# Designing a Minibinder Against a PrcB Family Protein, Edit by Edit

The target is a PrcB family protein from Sinomicrobium, and the sequence used may be only one domain of it. The binder is a 90-residue helical minibinder. Each candidate changes two residues of the best design so far, called the working design here.

Target sequence: MKKSLLLIGVILSFCACVGAKQDGKAQSSDAGKKSLDYKVLLEDSYGGTDTAENRVITNQEELEKVYGIINRTRRPGIEVPQVDFAENMVVAVFMGQRSSGGNRVEIEKIEETTDAIQVYVRKVQPGEGDMTSMAITNPFIFAELPRSDKEVVFK

Starting binder sequence: PKEEYIKEARIFYYKLKNKPKELTQNQKIELFGWILTLLYKYIKEGDEEAINLFREVRDFLEKEYKNSEERLVYESVKEGVEELKKIIGE

Folding the sequences together gives this model.
Amino acid sequence: MKKSLLLIGVILSFCACVGAKQDGKAQSSDAGKKSLDYKVLLEDSYGGTDTAENRVITNQEELEKVYGIINRTRRPGIEVPQVDFAENMVVAVFMGQRSSGGNRVEIEKIEETTDAIQVYVRKVQPGEGDMTSMAITNPFIFAELPRSDKEVVFK
Amino acid sequence: PKEEYIKEARIFYYKLKNKPKELTQNQKIELFGWILTLLYKYIKEGDEEAINLFREVRDFLEKEYKNSEERLVYESVKEGVEELKKIIGE
């Protein structure tokens, strides 16, 4: 009885959690580092690239191409947001193909240093012994952050 | 316990079969994947009810998704289906 209710609740939570991620807020700054606010544009477990990769997107044409990727398997496609690229840019993190559910990628924080914009990526994987859906997934996250000419480094 | 896992798999299958318009493509993939997971241990143990449900789900998946506009549903769970087919000798 109890275990069956947990399984049903977990699966419904997985299906309902798409798009639940909210914007990152700057928390604090150390000397030499500056925490940046960012806005999650989209997060999903399906439709990403098969190979893990990261992209820095600095114009609307590039953003449209990235949405073309994730929309290849969607009917209807997700509408491409309009981003003010004079003031902002977008980072895309593709986890690559995973053999099961329970995988997702998150942005933990974004920091600006003297030399770089550092995007801290958290890859969430199922724990040992966790039950997961026997399905192939392709997790990804897109986030909008303040425009910078500094090198973007994914950690 | 076996009865609860098979019951839950039947609930997911019922929704896939009878209420597909309420599901996105991603939700269909997830539910098929979970059905395989819920049945896996009992299929390995030779449980006849789990095997028969798997056969129904397999046949339904192949009929509805293998050659459809939503073939990603089939492709995304195909490896799990093939693994279970090997276990039951089919």

The site brings together three kinds of surface. A greasy target helix offers L5, I8, I11, L12 and F14. A polar, positively charged patch includes D44, Y46 and the stretch R72 to R75. Between them runs a loop, M131 to I136, with exposed backbone and the side chain of M134.

The starting binder covers this mostly with its helix 2, while helices 1 and 4 add contacts at the sides. Both the complexes and the verdicts on binding come from a structure prediction model; nothing here was measured in a lab.

## 1. W34 and T37, helix 2

What happens when the binder's large aromatic W34 becomes a small threonine (W34->T) and its neighbor along the helix gains an amide (T37->N)?

Result: predicted affinity decreases sharply, and the working design stays as it was. Before the edits, W34 lies against the target's I11, M131, T132 and S133, while the T37 side chain hydrogen-bonds to the backbone of T132 and M134. Afterwards the model finds no placement it trusts, so no new contacts can be read. Threonine is much smaller than tryptophan, so lost nonpolar surface is a likely factor, but the pair doesn't show which edit matters more.

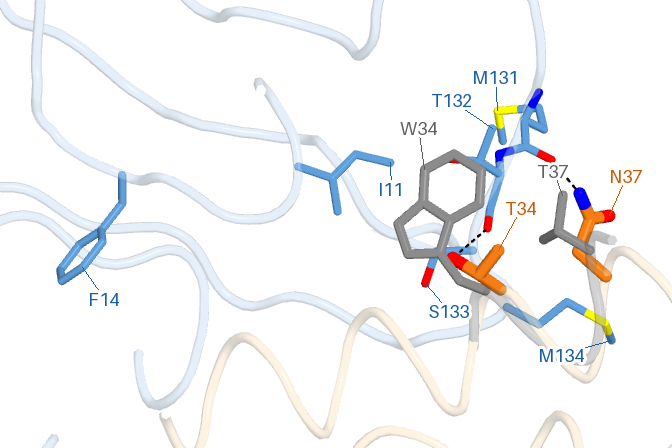
Close-up of W34->T and T37->N, old side chains gray, new ones orange, and target residues I11, F14, M131, T132, S133 and M134 blue. In every panel, a dashed line is a polar contact in that particular model; the discussion ignores those that don't recur across predictions.

## 2. N26 and G33, helix 2

Can the binder trade a polar side chain for a greasy one at N26->L, and take a larger residue in place of glycine at G33->N?

Result: the pair is predicted to be strongly damaging, so neither edit is kept. In the working design, N26 hydrogen-bonds to the target's D44 and rests on Y46, and G33 pairs backbone to backbone with M134. The candidate yields no reliable pose. Leucine can't hydrogen-bond to D44 through its side chain, which probably hurts, though asparagine at 33 may be equally to blame.

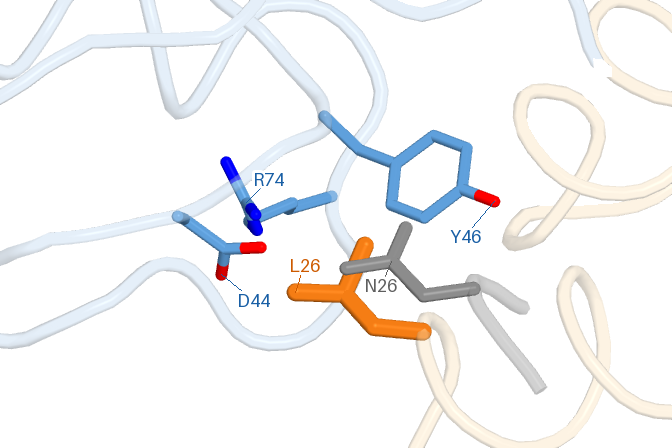
Close-up of N26->L, with target residues D44, Y46 and R74.

## 3. W34 and L38, helix 2

Does a long, charged side chain serve at the tryptophan position (W34->K), alongside a slight trim at L38->V?

Result: the candidate falls far behind in the prediction, and the working design is unchanged. W34 again starts against I11, M131, T132 and S133 of the target, whereas L38 only grazes L7 and M131. No dependable pose remains. Placing a positive charge among largely nonpolar neighbors is a plausible cost. L38->V looks the milder edit on chemistry alone, but it wasn't tested separately.

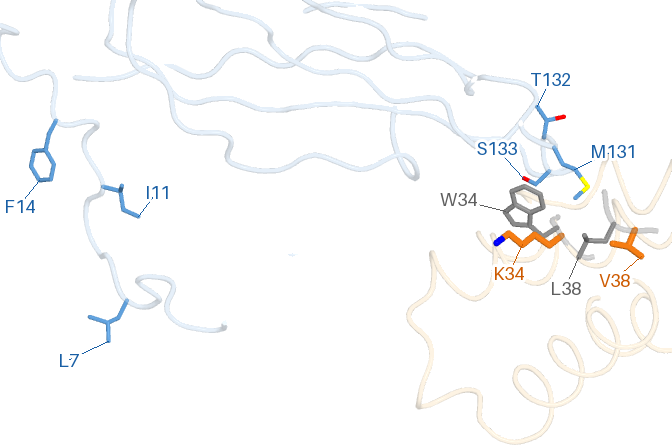
Close-up of W34->K and L38->V, with target residues L7, I11, F14, M131, T132 and S133.

## 4. F12, helix 1, and E30, helix 2

How much does the binder rely on the ring of F12, removed by F12->A, and on the length of its acid at E30, shortened by E30->D?

Result: the pair is predicted to be tolerated, with affinity about level. It brings no gain, so the working design stands. F12 had been touching the target's I11, and alanine makes no steady contact. E30 had hydrogen-bonded to Y46, with its backbone also bonding to S133; D30 makes only light contact there. The binder's T37 now also rests against T132, which may offset some of the loss.

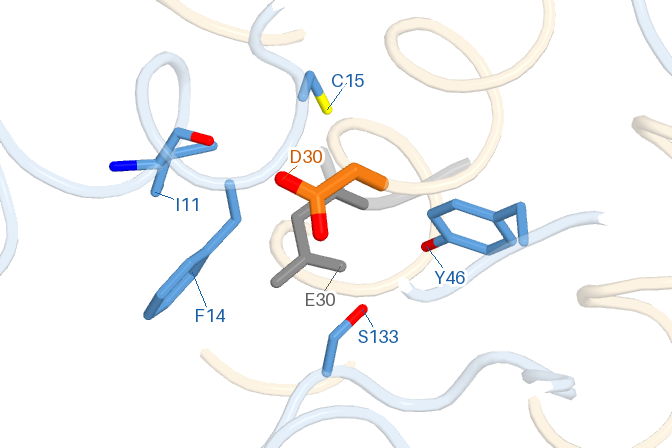
Close-up of E30->D, with target residues I11, F14, C15, Y46 and S133.

## 5. E4, helix 1, and L36, helix 2

Can the binder reverse a charge at its edge (E4->R) and place another charge where a leucine meets the target (L36->K)?

Result: this candidate is predicted to destabilize the complex badly, and both edits are dropped. E4 had hydrogen-bonded to the target's S4, and L36 had sat on M134. The model offers no trustworthy pose for the pair. Lysine is a poor match for the nonpolar side chain of M134, a likely problem, but the effect of E4->R can't be separated from it.

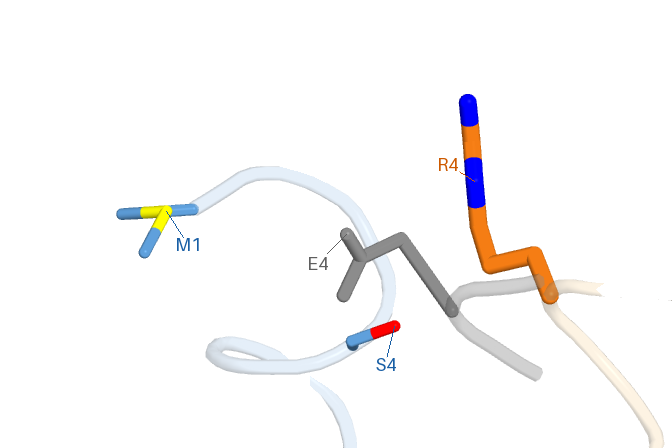
Close-up of E4->R, with target residues M1 and S4.

## 6. N26 and L36, helix 2

What if both edits are conservative, a smaller polar residue at N26->S and a reshaped greasy one at L36->I?

Result: predicted affinity holds steady, and the working design is retained. S26 keeps both the hydrogen bond to the target's D44 and the contact with Y46, and I36 still covers M134. Each replacement preserves the character of the original, polar for polar and nonpolar for nonpolar, which fits the level outcome.

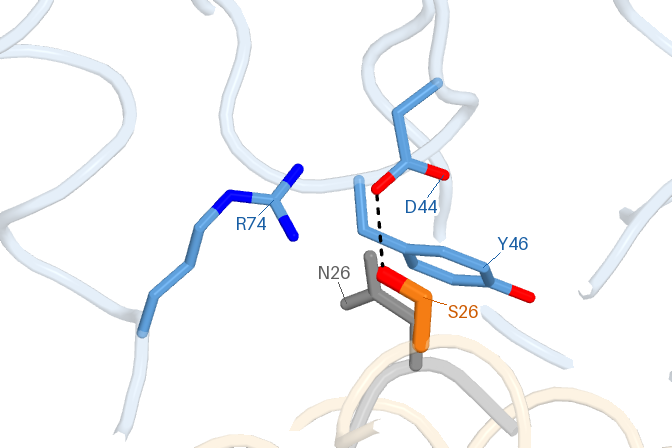
Close-up of N26->S, with target residues D44, Y46 and R74.

## 7. L31 and T37, helix 2

Can an acid replace the binder's leucine at L31->E while T37->L swaps a hydroxyl for a greasy side chain?

Result: the candidate comes out far behind in the prediction, so the working design carries on. L31 had only a marginal contact with the target's I11. T37 did more, its side chain hydrogen-bonding to the backbone of T132 and M134. No credible pose survives. Leucine can't make those hydrogen bonds, a probable contributor, though the new charge at 31 could also be at fault.

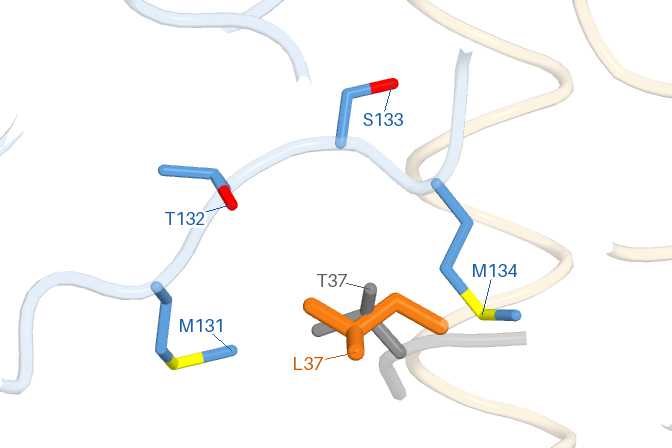
Close-up of T37->L, with target residues M131, T132, S133 and M134.

## 8. E8, helix 1, and E83, helix 4

Would greasier side chains help at two acidic positions, E8->L and E83->I?

Result: no real change in predicted affinity, and the working design remains. E8 had touched the target's L7 and hydrogen-bonded to the backbone of I8; L8 gives that up and rests on the I8 side chain instead. Exchanging a polar contact for a nonpolar one may roughly balance out. At 83 the contact with M134 is slight before and after, while the binder's Y40 loses its own contact with M134.

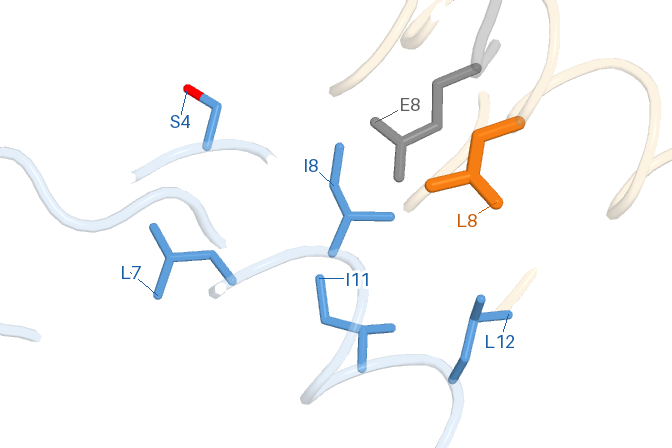
Close-up of E8->L, with target residues S4, L7, I8, I11 and L12.

## 9. F12, helix 1, and L31, helix 2

Does the binder need a greasy residue at F12, here F12->Q, and can helix 2 accept a proline at L31->P?

Result: the two edits are predicted to be tolerated together, but they add nothing and aren't adopted. Q12 loses the contact F12 had with the target's I11, and P31 loses the faint one L31 had with the same residue. Proline usually disturbs helices, so a level result is surprising, and the contacts don't explain it.

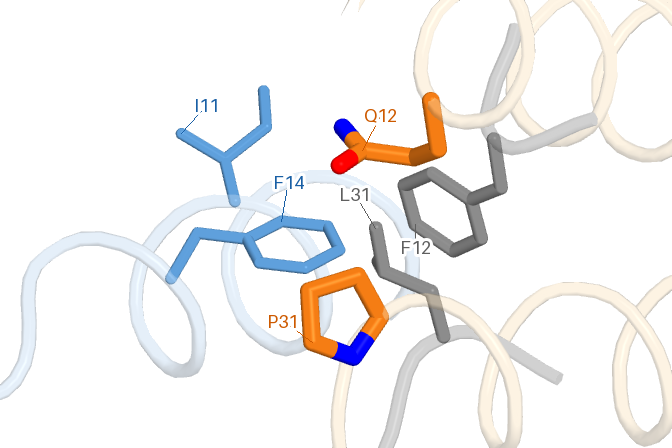
Close-up of F12->Q and L31->P, with target residues I11 and F14.

## 10. L36, helix 2, and E83, helix 4

Can both side chains be shortened while keeping their type, with L36->V and E83->D?

Result: the prediction puts this candidate level with the working design, which stays in place. V36 still covers the target's M134, as L36 did. D83 loses the slight contact E83 had with that same methionine. A smaller nonpolar side chain seems to be enough at 36.

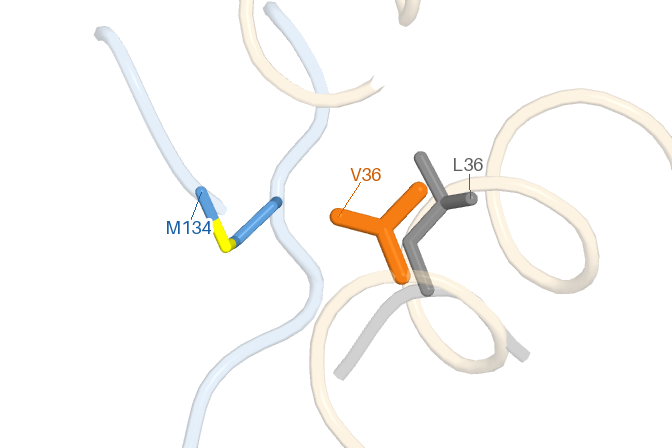
Close-up of L36->V, with target residue M134.

## 11. I29 and G33, helix 2

What does the binder gain or lose from a slimmer greasy residue at I29->V and a small hydroxyl side chain at G33->S?

Result: predicted affinity increases by a wide margin, and the candidate becomes the working design, carrying V29 and S33 forward. V29 still rests on the target's Y46. S33 keeps the backbone pairing with M134 and now touches S133, M134 and A135.

Elsewhere, the binder's Q25 and N26 gain hydrogen bonds to the backbone of R75 and to R74, and L72 reaches Y46. In exchange, the backbones of E30 and W34 lose hydrogen bonds to S133, and V77 loses A135. The added side chain at 33 may help by filling space that glycine left open, but I29->V was never separated from it.

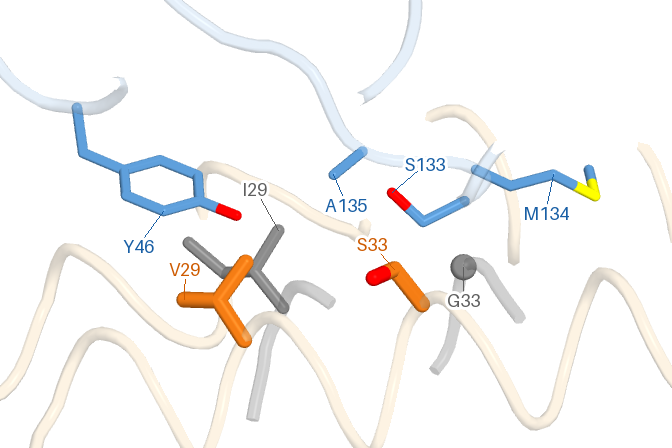
Close-up of G33->S and I29->V, with target residues Y46, S133, M134 and A135.

## 12. E30 and S33, helix 2

If a small side chain fits at 33, does a large aromatic one, S33->Y, when paired with E30->D?

Result: the candidate is predicted to be severely damaging, and S33 and E30 both stay. S33 had been lying close to the target's S133, M134 and A135, while E30 hydrogen-bonded to Y46. The model loses confidence in any pose. Tyrosine is far bulkier than serine, so crowding against the loop is a reasonable suspicion. E30->D was tolerated in an earlier pairing, although in a different background.

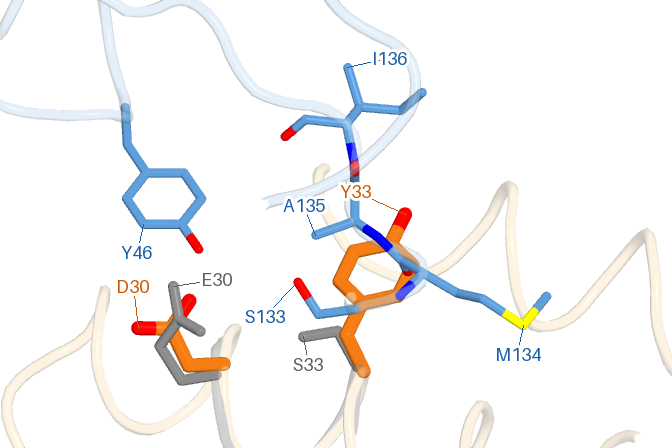
Close-up of S33->Y and E30->D, drawn on the working design's pose, with target residues Y46, S133, M134, A135 and I136.

## 13. E69, loop, and S76, helix 4

Can the binder replace an acid facing an arginine, E69->I, and enlarge a polar residue, S76->N?

Result: predicted affinity drops heavily, so the working design is kept. This time there is a pose to inspect. I69 still touches the target's R75, and N76 even gains contacts with Y46 and the backbone of I136. However, N26 loses its hydrogen bond to R74, and R71 loses contacts with R72 and T73. Removing a negative charge beside R75 may contribute, but the contacts don't fully account for so large a drop.

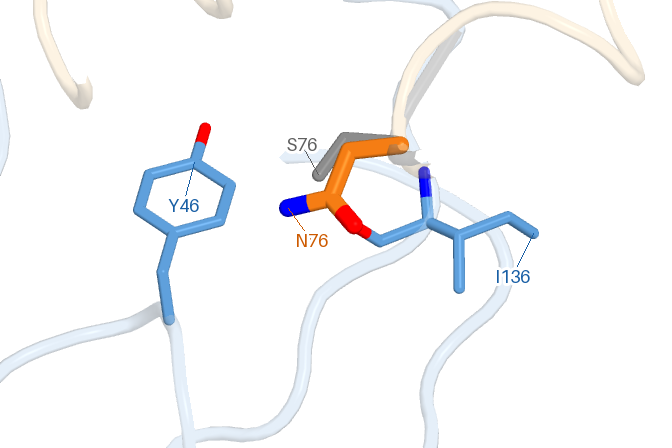
Close-up of S76->N, with the old binder laid onto the new pose and target residues Y46 and I136.

## 14. E30, helix 2, and R71, helix 4

Do charge and side-chain identity matter at E30->Q, which neutralizes an acid, and R71->K, which keeps a positive charge?

Result: the pair is predicted to destabilize the complex strongly, and neither edit goes forward. E30 had hydrogen-bonded to the target's Y46. R71 had hydrogen-bonded through its side chain to the backbone of R72, with further contacts at T73. No confident arrangement replaces them. Lysine has fewer hydrogen-bonding groups than arginine, a possible cause, but the lost acid at 30 is an equally open one.

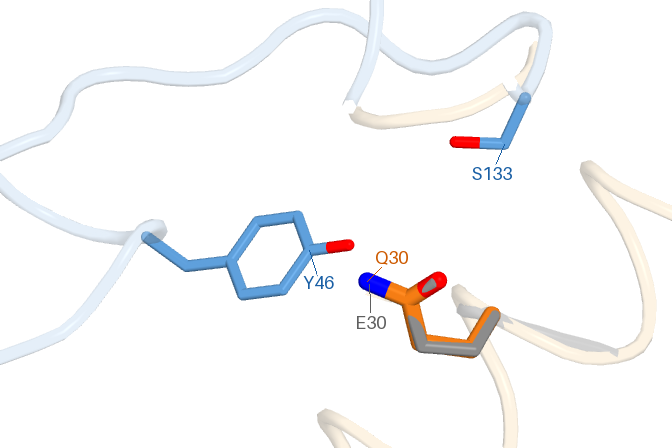
Close-up of E30->Q, drawn on the working design's pose, with target residues Y46 and S133.

## 15. S33 and W34, helix 2

Could the greasy bulk be moved one position along, with S33->F and W34->L?

Result: the candidate ranks far behind in predicted affinity, and the working design holds. S33 had nestled against the target's S133, M134 and A135, and W34 against M131, T132 and S133. The model can't settle on a pose for the swap. Too much size at 33 and too little at 34 would both fit this outcome, and the pair can't tell them apart.

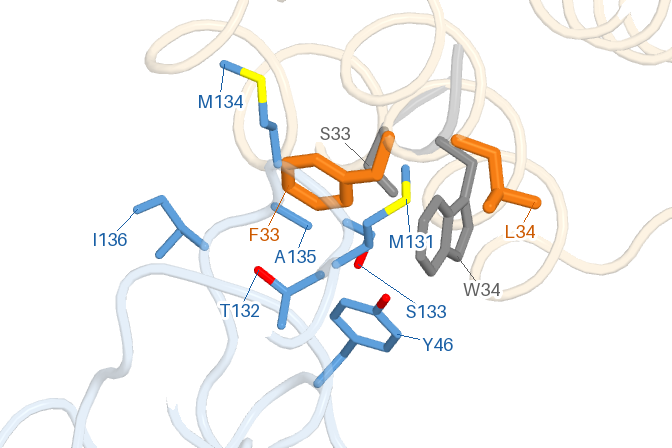
Close-up of W34->L and S33->F, drawn on the working design's pose, with target residues Y46, M131, T132, S133, M134, A135 and I136.

## 16. N26 and E30, helix 2

What do two slightly shorter polar side chains, N26->S and E30->D, do when they arrive together?

Result: this candidate comes out clearly ahead in the prediction and becomes the working design, now with S26 and D30. S26 keeps the hydrogen bonds to the target's D44 and R74 and the contact with Y46. D30 keeps its hydrogen bond to Y46 and now also lies against that ring, while the binder's L72 gains contact with R74. Shorter side chains that retain their polar groups may simply fit more closely here. Neither edit was tried alone.

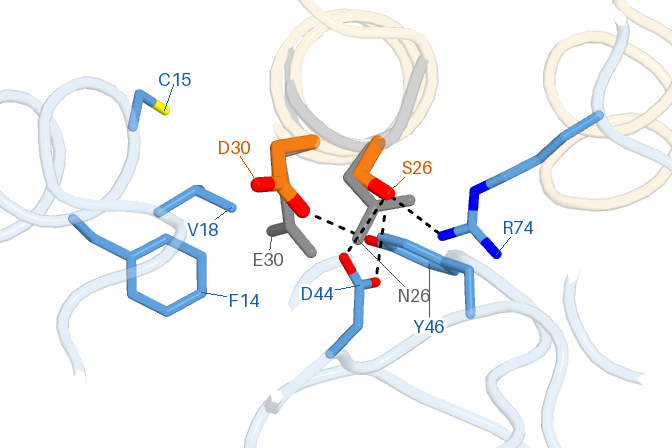
Close-up of N26->S and E30->D, with the old binder laid onto the new pose and target residues F14, C15, V18, D44, Y46 and R74.

## 17. V29 and W34, helix 2

Does the binder accept a longer greasy side chain at V29->L together with a charged one at W34->R?

Result: the pair is predicted to be highly damaging, and the working design is untouched. V29 had rested on the target's Y46, and W34 on F14, M131, T132 and S133. No pose can be trusted afterwards. Arginine brings charge to a mostly nonpolar pocket, a likely penalty, while the share owed to V29->L is unknown.

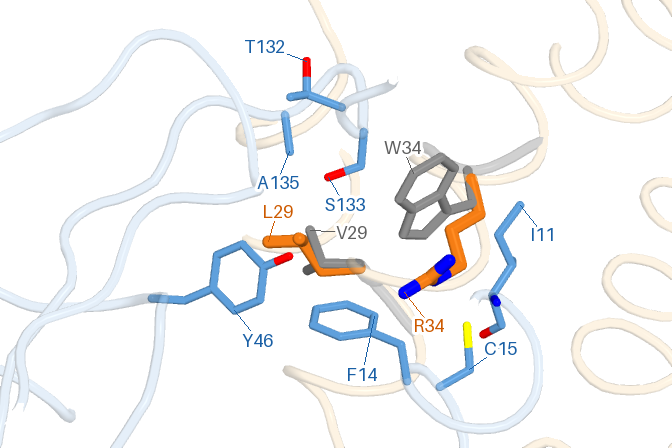
Close-up of W34->R and V29->L, drawn on the working design's pose, with target residues I11, F14, C15, Y46, T132, S133 and A135.

## The best design

The best design overall is the working design from candidate 16. It differs from the start by N26->S, I29->V, E30->D and G33->S, and its predicted affinity is far higher than the starting binder's.

Final binder sequence: PKEEYIKEARIFYYKLKNKPKELTQSQKVDLFSWILTLLYKYIKEGDEEAINLFREVRDFLEKEYKNSEERLVYESVKEGVEELKKIIGE

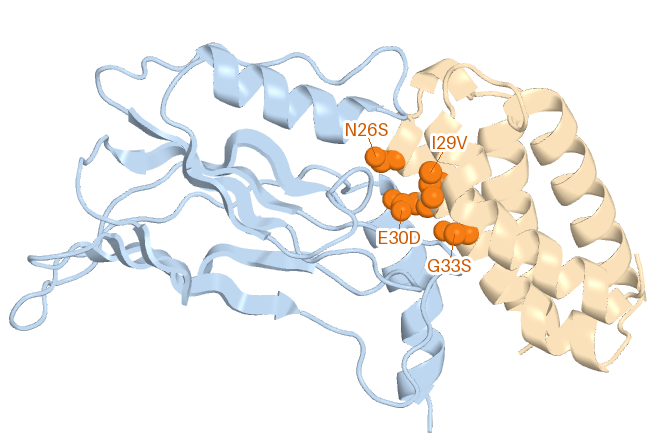
The whole final complex, target pale blue and binder pale orange, with the side chains that differ from the start as orange spheres.

## What this target wants from a binder

The predictions favor a helix 2 that changes character along its length. Toward the target's D44, Y46 and R74, they favor compact polar side chains: serine at 26 and aspartate at 30, with a small valine at 29. Leucine at 26 and glutamine at 30 appeared only in failing pairs, so avoiding them is sensible but not proven.

Against the M131 to I136 loop, position 33 favors something small. Serine belongs to the pair with the largest gain, while asparagine, tyrosine and phenylalanine all came in pairs that fell far behind. Next to it, tryptophan at 34 is worth keeping: threonine, lysine, leucine and arginine each coincided with a heavy predicted loss, though always beside a second edit. Threonine at 37, with its hydrogen bonds to the loop backbone, deserves similar caution. Position 36 needs a nonpolar side chain over M134, and leucine, isoleucine and valine all seem to serve.

On the other side of the site, E69 and R71 face the target's R72 to R75 stretch, and the predictions favor leaving both alone. Positions 8, 12 and 83 are more forgiving, so they offer room for change but showed no gain. The edits that advanced were small ones that kept the contacts around them largely in place.